# A nanobody against a DUF2249 domain-containing protein

The target was a DUF2249 domain-containing protein from unclassified Gammaproteobacteria.

Target sequence: MPHFPENPLANMAFDPSAIDRTIDLDEPDETAALAQVERLIAEAPPGQCLLLRFPPATGDGRETLFQPLGRFLLEARRAGRIARCLPAADGAGYVIALPASSESD

Starting nanobody, numbered sequentially: QVQLQESGGGLVQPGGSLRLSCAASGRTIHTLDLGWFRQAPGKGREFVASIWSLTGSADYTDSVKGRFTISRDNAKNTMYLQMNNLKPEDTATYYCARLKRGRSVGDVEGYDHWGQGTQVTVSS

In silico complex, binder last:
């Protein structure tokens, strides 16, 4: 699991009206789900805020996308493809913000 | 600035194969979202295939699925398009280009840094 520092602004928590688009990641295959997310990020308008949702943990030990998607989103942020990512409070999603302007050549 | 240059085109019989190359300079290829387009005489450029920088996953137009494979070799800073089972309708000038951020993969206006093109002719 990628470690995110505790967000001291948790009181400014996720505002549904600030989300431009909610995407339900229904792909059962992890590789396909990550490819879907990369396409969404590449095609999204600058400054857009997306909520990515995936099936929650069931308590029976089945893996969710929380860890692999978190690792991918951190790499995407380091590469400048997204500006921010925050886990959803219920652990079954991420809020991401696209950079406000195009990446320079 | 990134520059892209295509090569590997030629004349081939139906059912034959060619591999196109798109050599990049100015930036490392694994940082680029790249695509192949083709243009037949009298027609606009149409999307053929793309490869995504982070996952390395690919998209293909329906008419080439199962016949064409896009790939890249980071050591040679080159993207490839392996074209198998070629048909006369694949005859076109093939171009590679970089996908701009915030644009749809199939939108020709969403690409820049176009190469100069390489001709593929499929004829008996």
């Amino acid at each position: 699991m990628p470690h995110f520092p505790e967000n001291p602004l948790a009181n400014m928590a996720f505002d549904p009206s600030a989300i431009d688009r909610t995407i339900d990641l229904d792909e059962p295959d992890e590789t396909a789900a990550l490819a879907q997310v990369e396409r969404l990020i590449a095609e999204a308008p600058p400054g857009q805020c997306l909520l990515l949702r995936f099936p929650p943990a069931t308590g029976d030990g089945r893996e969710t996308l929380f860890q692999p998607l978190g690792r991918f989103l951190l790499e995407a942020r380091r590469a400048g493809r997204i500006a921010r990512c925050l886990p959803a409070a219920d652990g079954a999603g991420y809020v991401i913000a696209l950079p406000a302007s195009s990446e320079s050549d | 600035q990134v520059q892209l240059q295509e090569s590997g085109g030629g004349l081939v019989q139906p059912g034959g194969s060619l591999r196109l190359s798109c050599a990049a300079s100015g930036r490392t290829i694994h940082t680029l979202d790249l695509g192949w387009f083709r243009q037949a005489p009298g027609k606009g450029r149409e999307f053929v295939a793309s490869i995504w920088s982070l996952t390395g996953s690919a998209d293909y137009t329906d008419s080439v699925k199962g016949r064409f494979t896009i790939s890249r070799d980071n050591a040679k800073n080159t993207m490839y398009l392996q074209m198998n089972n070629l048909k006369p309708e694949d005859t076109a000038t093939y171009y590679c280009a970089r996908l701009k951020r915030g644009r749809s993969v199939g939108d020709v206006e969403g690409y820049d840094h176009w190469g100069q093109g390489t001709q593929v002719t499929v004829s008996s």

Every structure and binding effect described here was predicted by computation, not measured.

## CDR1 and the target's R81

With D33Y in place in CDR1, the binder was predicted to fall far short of the starting design, the first incumbent. Its D33 had formed a salt bridge with the target's R81, despite lying near the like-charged E38. The variant could not be placed reliably, which suggested that the bridge was worth more than relief from that repulsion, or that the ring did not fit.

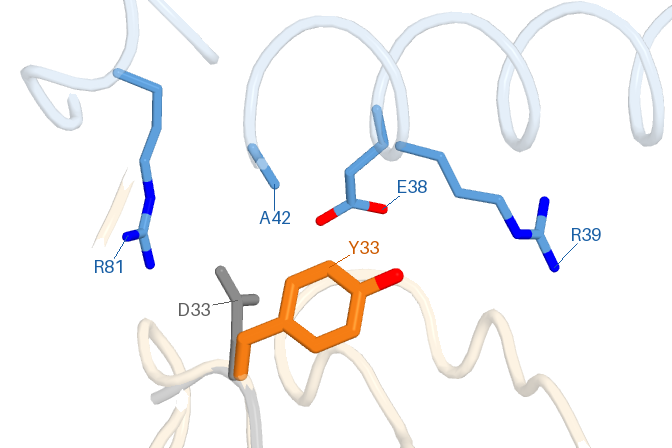
D33Y laid onto the earlier pose near E38, R39, A42 and R81, with the old side chain gray, the new one orange and target residues blue. Dashes in these pictures mark polar contacts in a single prediction; the text follows the consensus of the predictions, so the two can differ.

The next round introduced R27N in CDR1 and S104N in CDR3, and predicted binding declined. The binder's R27 had only grazed the target's E103, and its S104 the target's E43. No dependable pose emerged, and such faint contacts did not explain the loss or single out either swap.

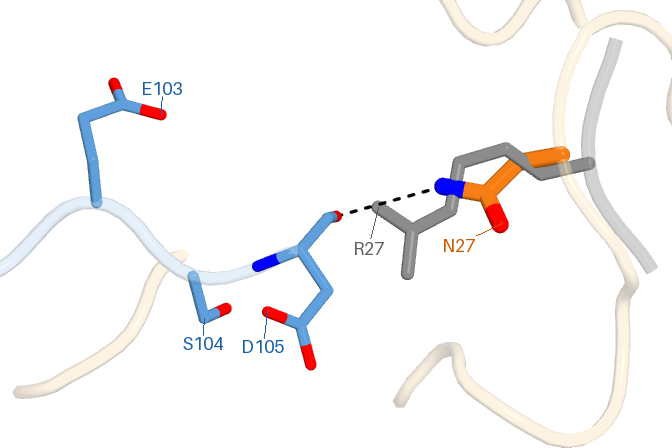
R27N beside the target's E103, S104 and D105.

## CDR2 and the target's helices

Swapping in L54V gave a much weaker binder in the model. The leucine had nestled against the target's E38, F72 and A76, with a backbone hydrogen bond to E38. Valine is shorter and branches near the backbone, so it may not have reached this largely nonpolar patch, though the variant's position was uncertain.

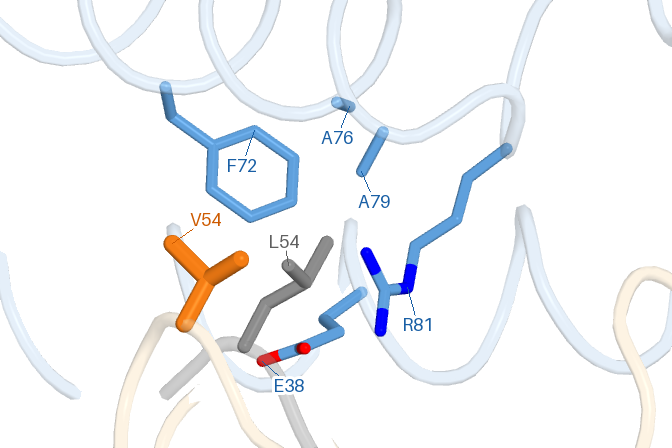
L54V with the target's E38, F72, A76, A79 and R81.

The verdict on T55N with S104Y was far poorer predicted binding. The binder's T55 had lain against the target's L34, E38 and F72, hydrogen-bonding to E38 through both backbone and side chain. Asparagine lacks threonine's methyl group, while tyrosine added bulk near the target's E43. Without a trustworthy pose or separate tests, neither swap could take the blame.

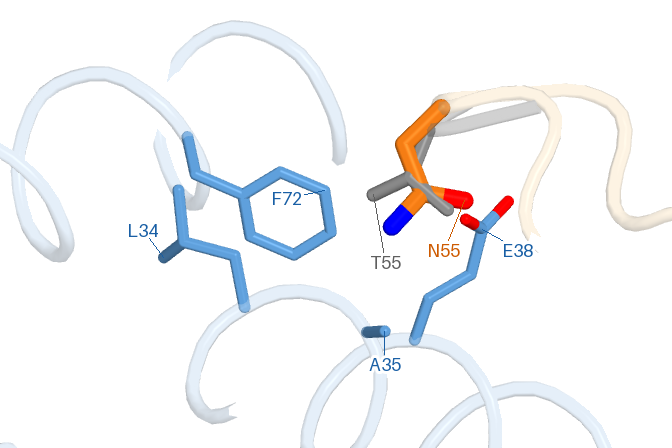
T55N laid onto the earlier pose among the target's L34, A35, E38 and F72.

Carrying L54F, the binder was severely impaired in predicted binding relative to the incumbent. No convincing complex replaced the one in which leucine met the target's E38, F72 and A76. Since both smaller and larger hydrophobic residues had lost, the patch probably selected for shape as well as greasiness.

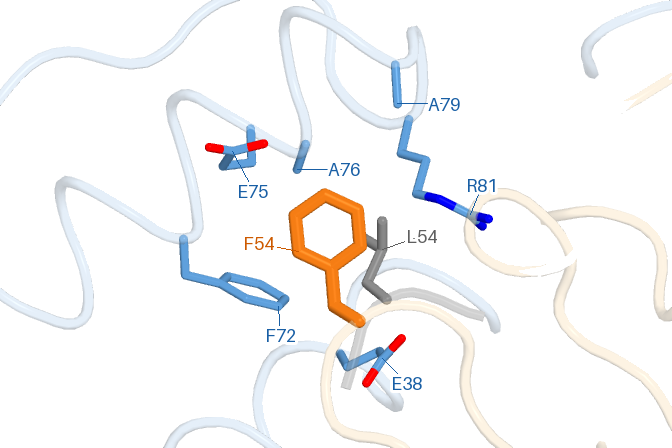
L54F with the target's E38, F72, E75, A76, A79 and R81.

With D59F, the binder appeared to underperform the incumbent badly. The aspartate had made a salt bridge with the target's R39, and the variant found no reliable placement. An aromatic ring can stack against arginine, but here it was apparently a poor substitute for the opposite charge.

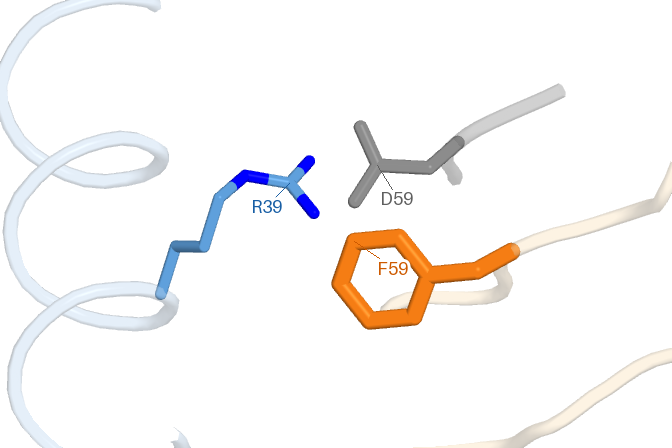
D59F next to the target's R39.

## CDR3 around the target's A42, E43 and R81

Introducing R101Q brought a decline in computed binding. The binder's R101 had hydrogen-bonded to the backbone of the target's G80 and R81 and rested against R81 and E103. Glutamine removed the like-charge pairing with R81, but its pose was unresolved, and arginine's reach and hydrogen bonding may have outweighed the repulsion.

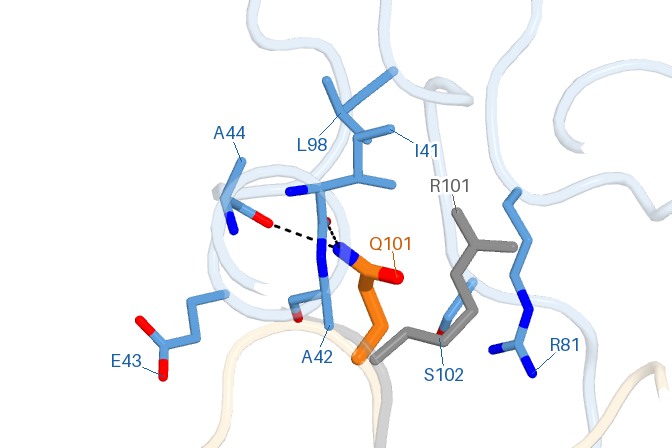
R101Q with nearby target residues, including I41, A42, E43, A44 and R81.

Swap in R101K, and the modelled binder ended up far weaker, again without a credible pose. Positive charge alone therefore seemed insufficient. Arginine's flat guanidinium group, which both glutamine and lysine lack, plausibly suited the backbone and side chains around the target's R81.

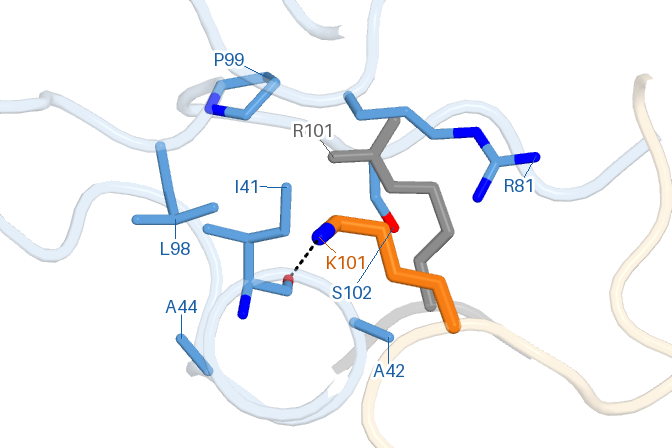
R101K with nearby target residues, including I41, A42, A44 and R81.

For R103Y, the bottom line was improved predicted binding, and it became the incumbent. Old and new side chains alike only brushed the target's A42 and E43, so local contacts did not explain the gain. Elsewhere, the binder's R98 settled against the target's D105 and hydrogen-bonded to its backbone, possibly an indirect effect.

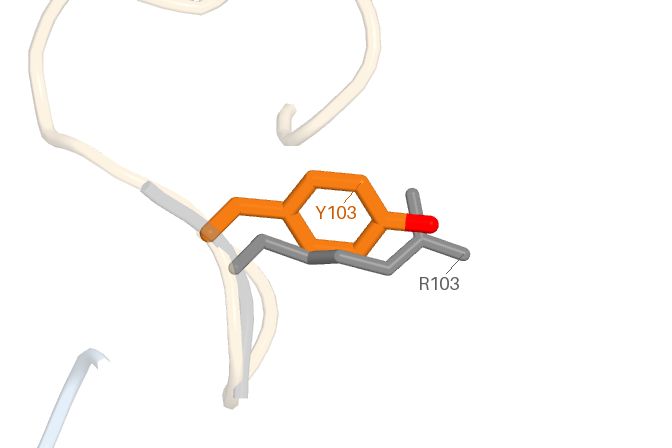
R103Y, with no target residue close enough to be drawn.

Carrying L99Y and V105L as well, the binder was greatly improved in predicted binding and took over as incumbent. Its L99 had made no consistent contact, whereas Y99 lay against the target's A42 and hydrogen-bonded to its backbone. The binder's V105 had been skimming the target's E43, and L105 made a backbone hydrogen bond to it. The R98 contacts disappeared. A closer fit along A42 and E43 likely drove the gain, but the credit could not be divided.

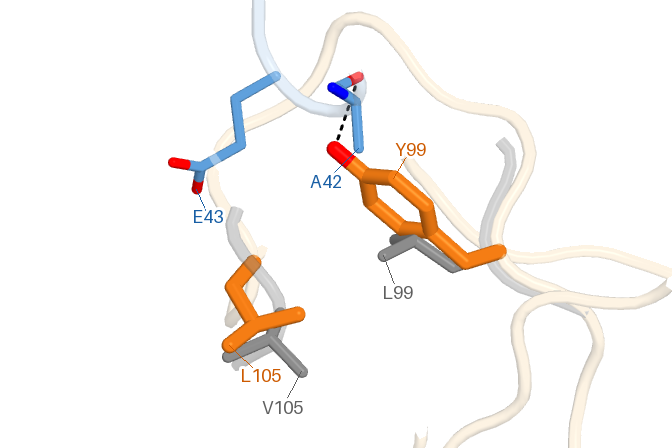
L99Y and V105L beside the target's A42 and E43.

With Y99W and S104G in place, the binder was predicted to trail the incumbent by a wide margin, and its placement was uncertain. Tryptophan lacks the hydroxyl that probably linked tyrosine to the backbone of the target's A42. Glycine, replacing a serine scarcely in contact with the target's E43, could have loosened the loop. Either might have contributed.

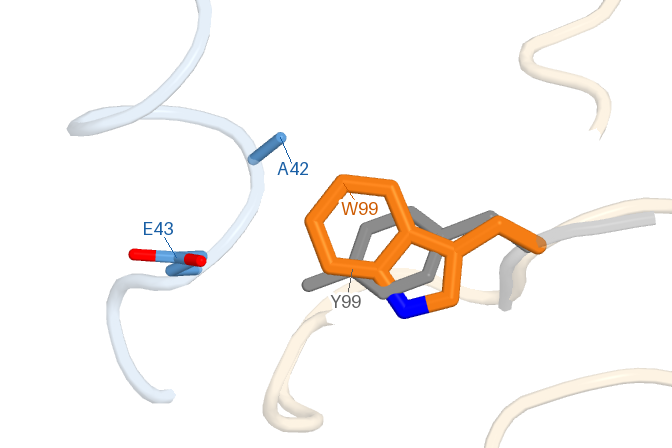
Y99W beside the target's A42 and E43.

Introducing S53P in CDR2 with G102Y in CDR3 produced a steep predicted decline. The binder's S53 had hydrogen-bonded to the target's E38 through its backbone and also to R81; proline, with neither an amide hydrogen nor a hydroxyl, kept only glancing contact. Y102 preserved glycine's backbone bond to the target's A42 and reached P46. The binder's R101 also gained a bond to the target's I41 backbone, and its D33 no longer sat close to E38. The lost serine bonds were the likelier cause, though neither swap was tested alone.

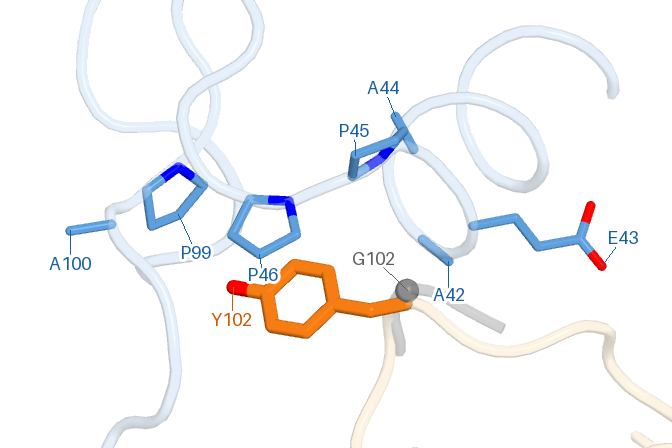
G102Y with nearby target residues, including A42, E43, A44, P45 and P46.

Swapping in Y99R left a weaker binder by prediction. Like tyrosine, arginine lay against the target's A42 and hydrogen-bonded to its backbone, but the binder's R101 lost the contact it had by then made with A42. A rigid ring may have supported the loop better than a flexible, charged chain.

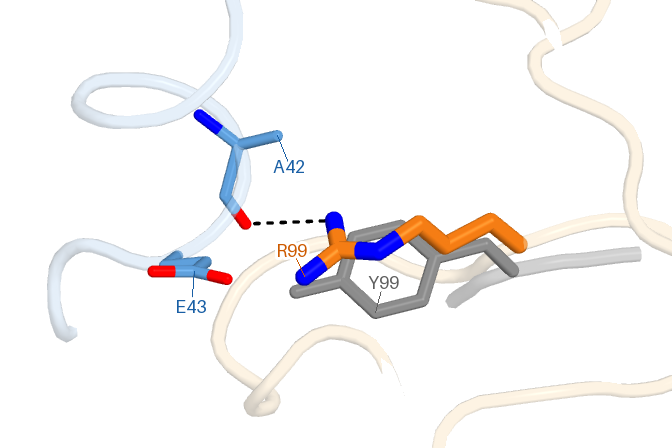
Y99R beside the target's A42 and E43.

## Where CDR2 and CDR3 meet the target's R39 and A42

The result for W52L in CDR2 was better computed binding, making it the incumbent. Leucine covered the same target residues as tryptophan: E38, R39 and A42. In addition, the binder's S57 now met the target's A35, and its L105 lay against R39 and E43. The smaller side chain probably let both loops settle closer to the helix.

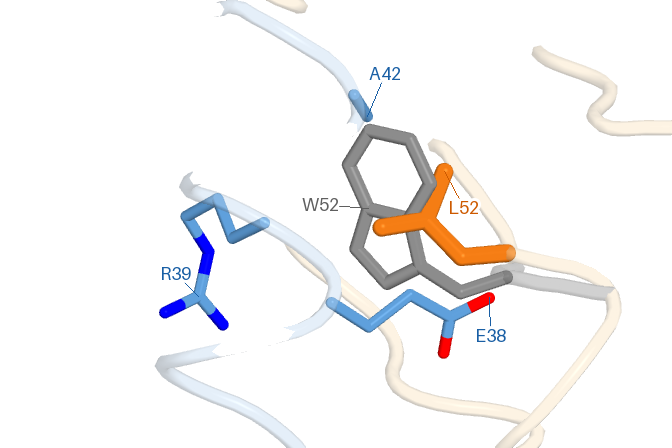
W52L against the target's E38, R39 and A42.

Carrying R101W and Y103N, the binder was heavily impaired in predicted binding. Its R101 had rested on the target's A42 and R81, whereas tryptophan left A42 and lay against the target's G80, R81 and S104. N103, like the tyrosine, made only passing contact with A42 and E43. The loss fitted the earlier preference for arginine, but this round also replaced the beneficial Y103.

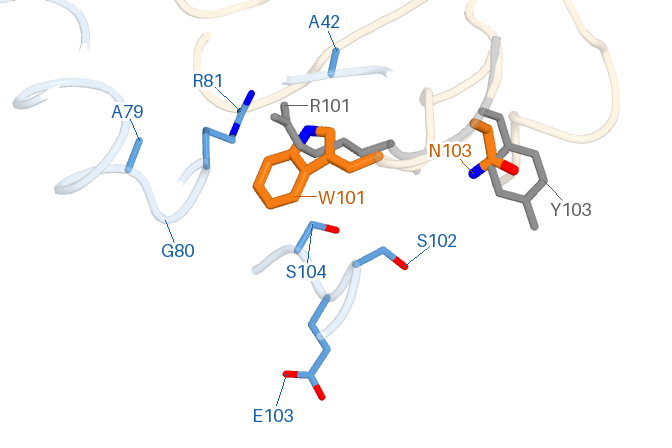
R101W and Y103N with nearby target residues, including A42, G80, R81 and S104.

With D59L and Y99W, the binder appeared in the model to underperform the incumbent. L59 hardly reached the target's R39, giving up aspartate's salt bridge and close contact. W99 lay against the target's A42 and E43 but lacked tyrosine's bond to the A42 backbone. The binder also lost R27's salt bridge to the target's E103, and the contacts of L52 with A42 and S57 with A35. Both swaps removed a polar interaction, so either could have mattered.

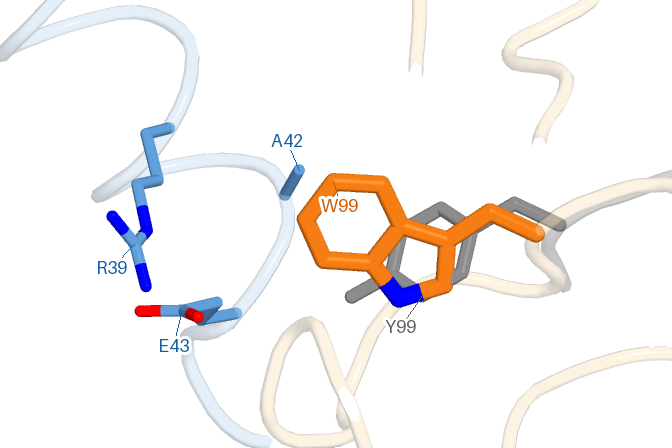
Y99W with the target's R39, A42 and E43.

## What the target wanted

The best design was the W52L incumbent, which also carried L99Y, R103Y and V105L. It was predicted to bind far better than the start, with a confidently modelled interface.

Final sequence: QVQLQESGGGLVQPGGSLRLSCAASGRTIHTLDLGWFRQAPGKGREFVASILSLTGSADYTDSVKGRFTISRDNAKNTMYLQMNNLKPEDTATYYCARYKRGYSLGDVEGYDHWGQGTQVTVSS

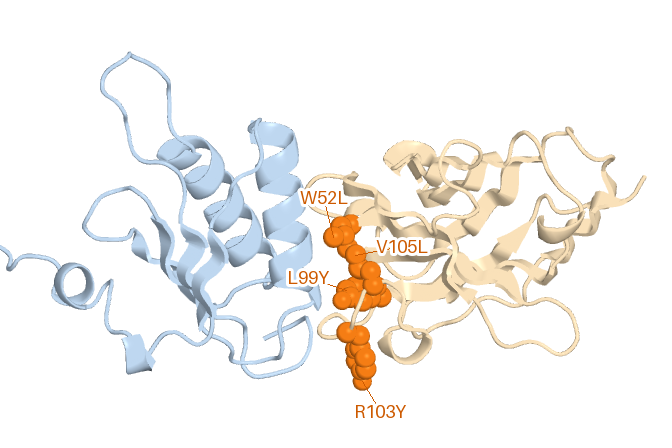
The final complex, with the target pale blue, the binder pale orange and the side chains that differ from the start as orange spheres.

The predictions favored a binder that gripped the target's helix from L34 to E43 and paired its exposed arginines with acids: D33 for R81 and D59 for R39. In CDR2, they favored leucine at 52 over the helix and at 54 against the target's F72 and A76. The small hydroxyl residues S53 and T55 supplied hydrogen bonds around the target's E38, though each was changed only in a paired swap.

In CDR3, the predictions preferred arginine at 101 despite its like-charged neighbor on the target, and tyrosine at 103 for reasons the contacts left unclear. Y99 and L105, favored as a pair, engaged the target's A42 and E43, while the binder's G102 bonded to A42 backbone to backbone.

The predictions argued against trading either aspartate for an uncharged, bulky residue, resizing L54, or substituting lysine or glutamine for R101. They also discouraged arginine at 99 and, less conclusively, tryptophan at 99 or 101 and proline at 53.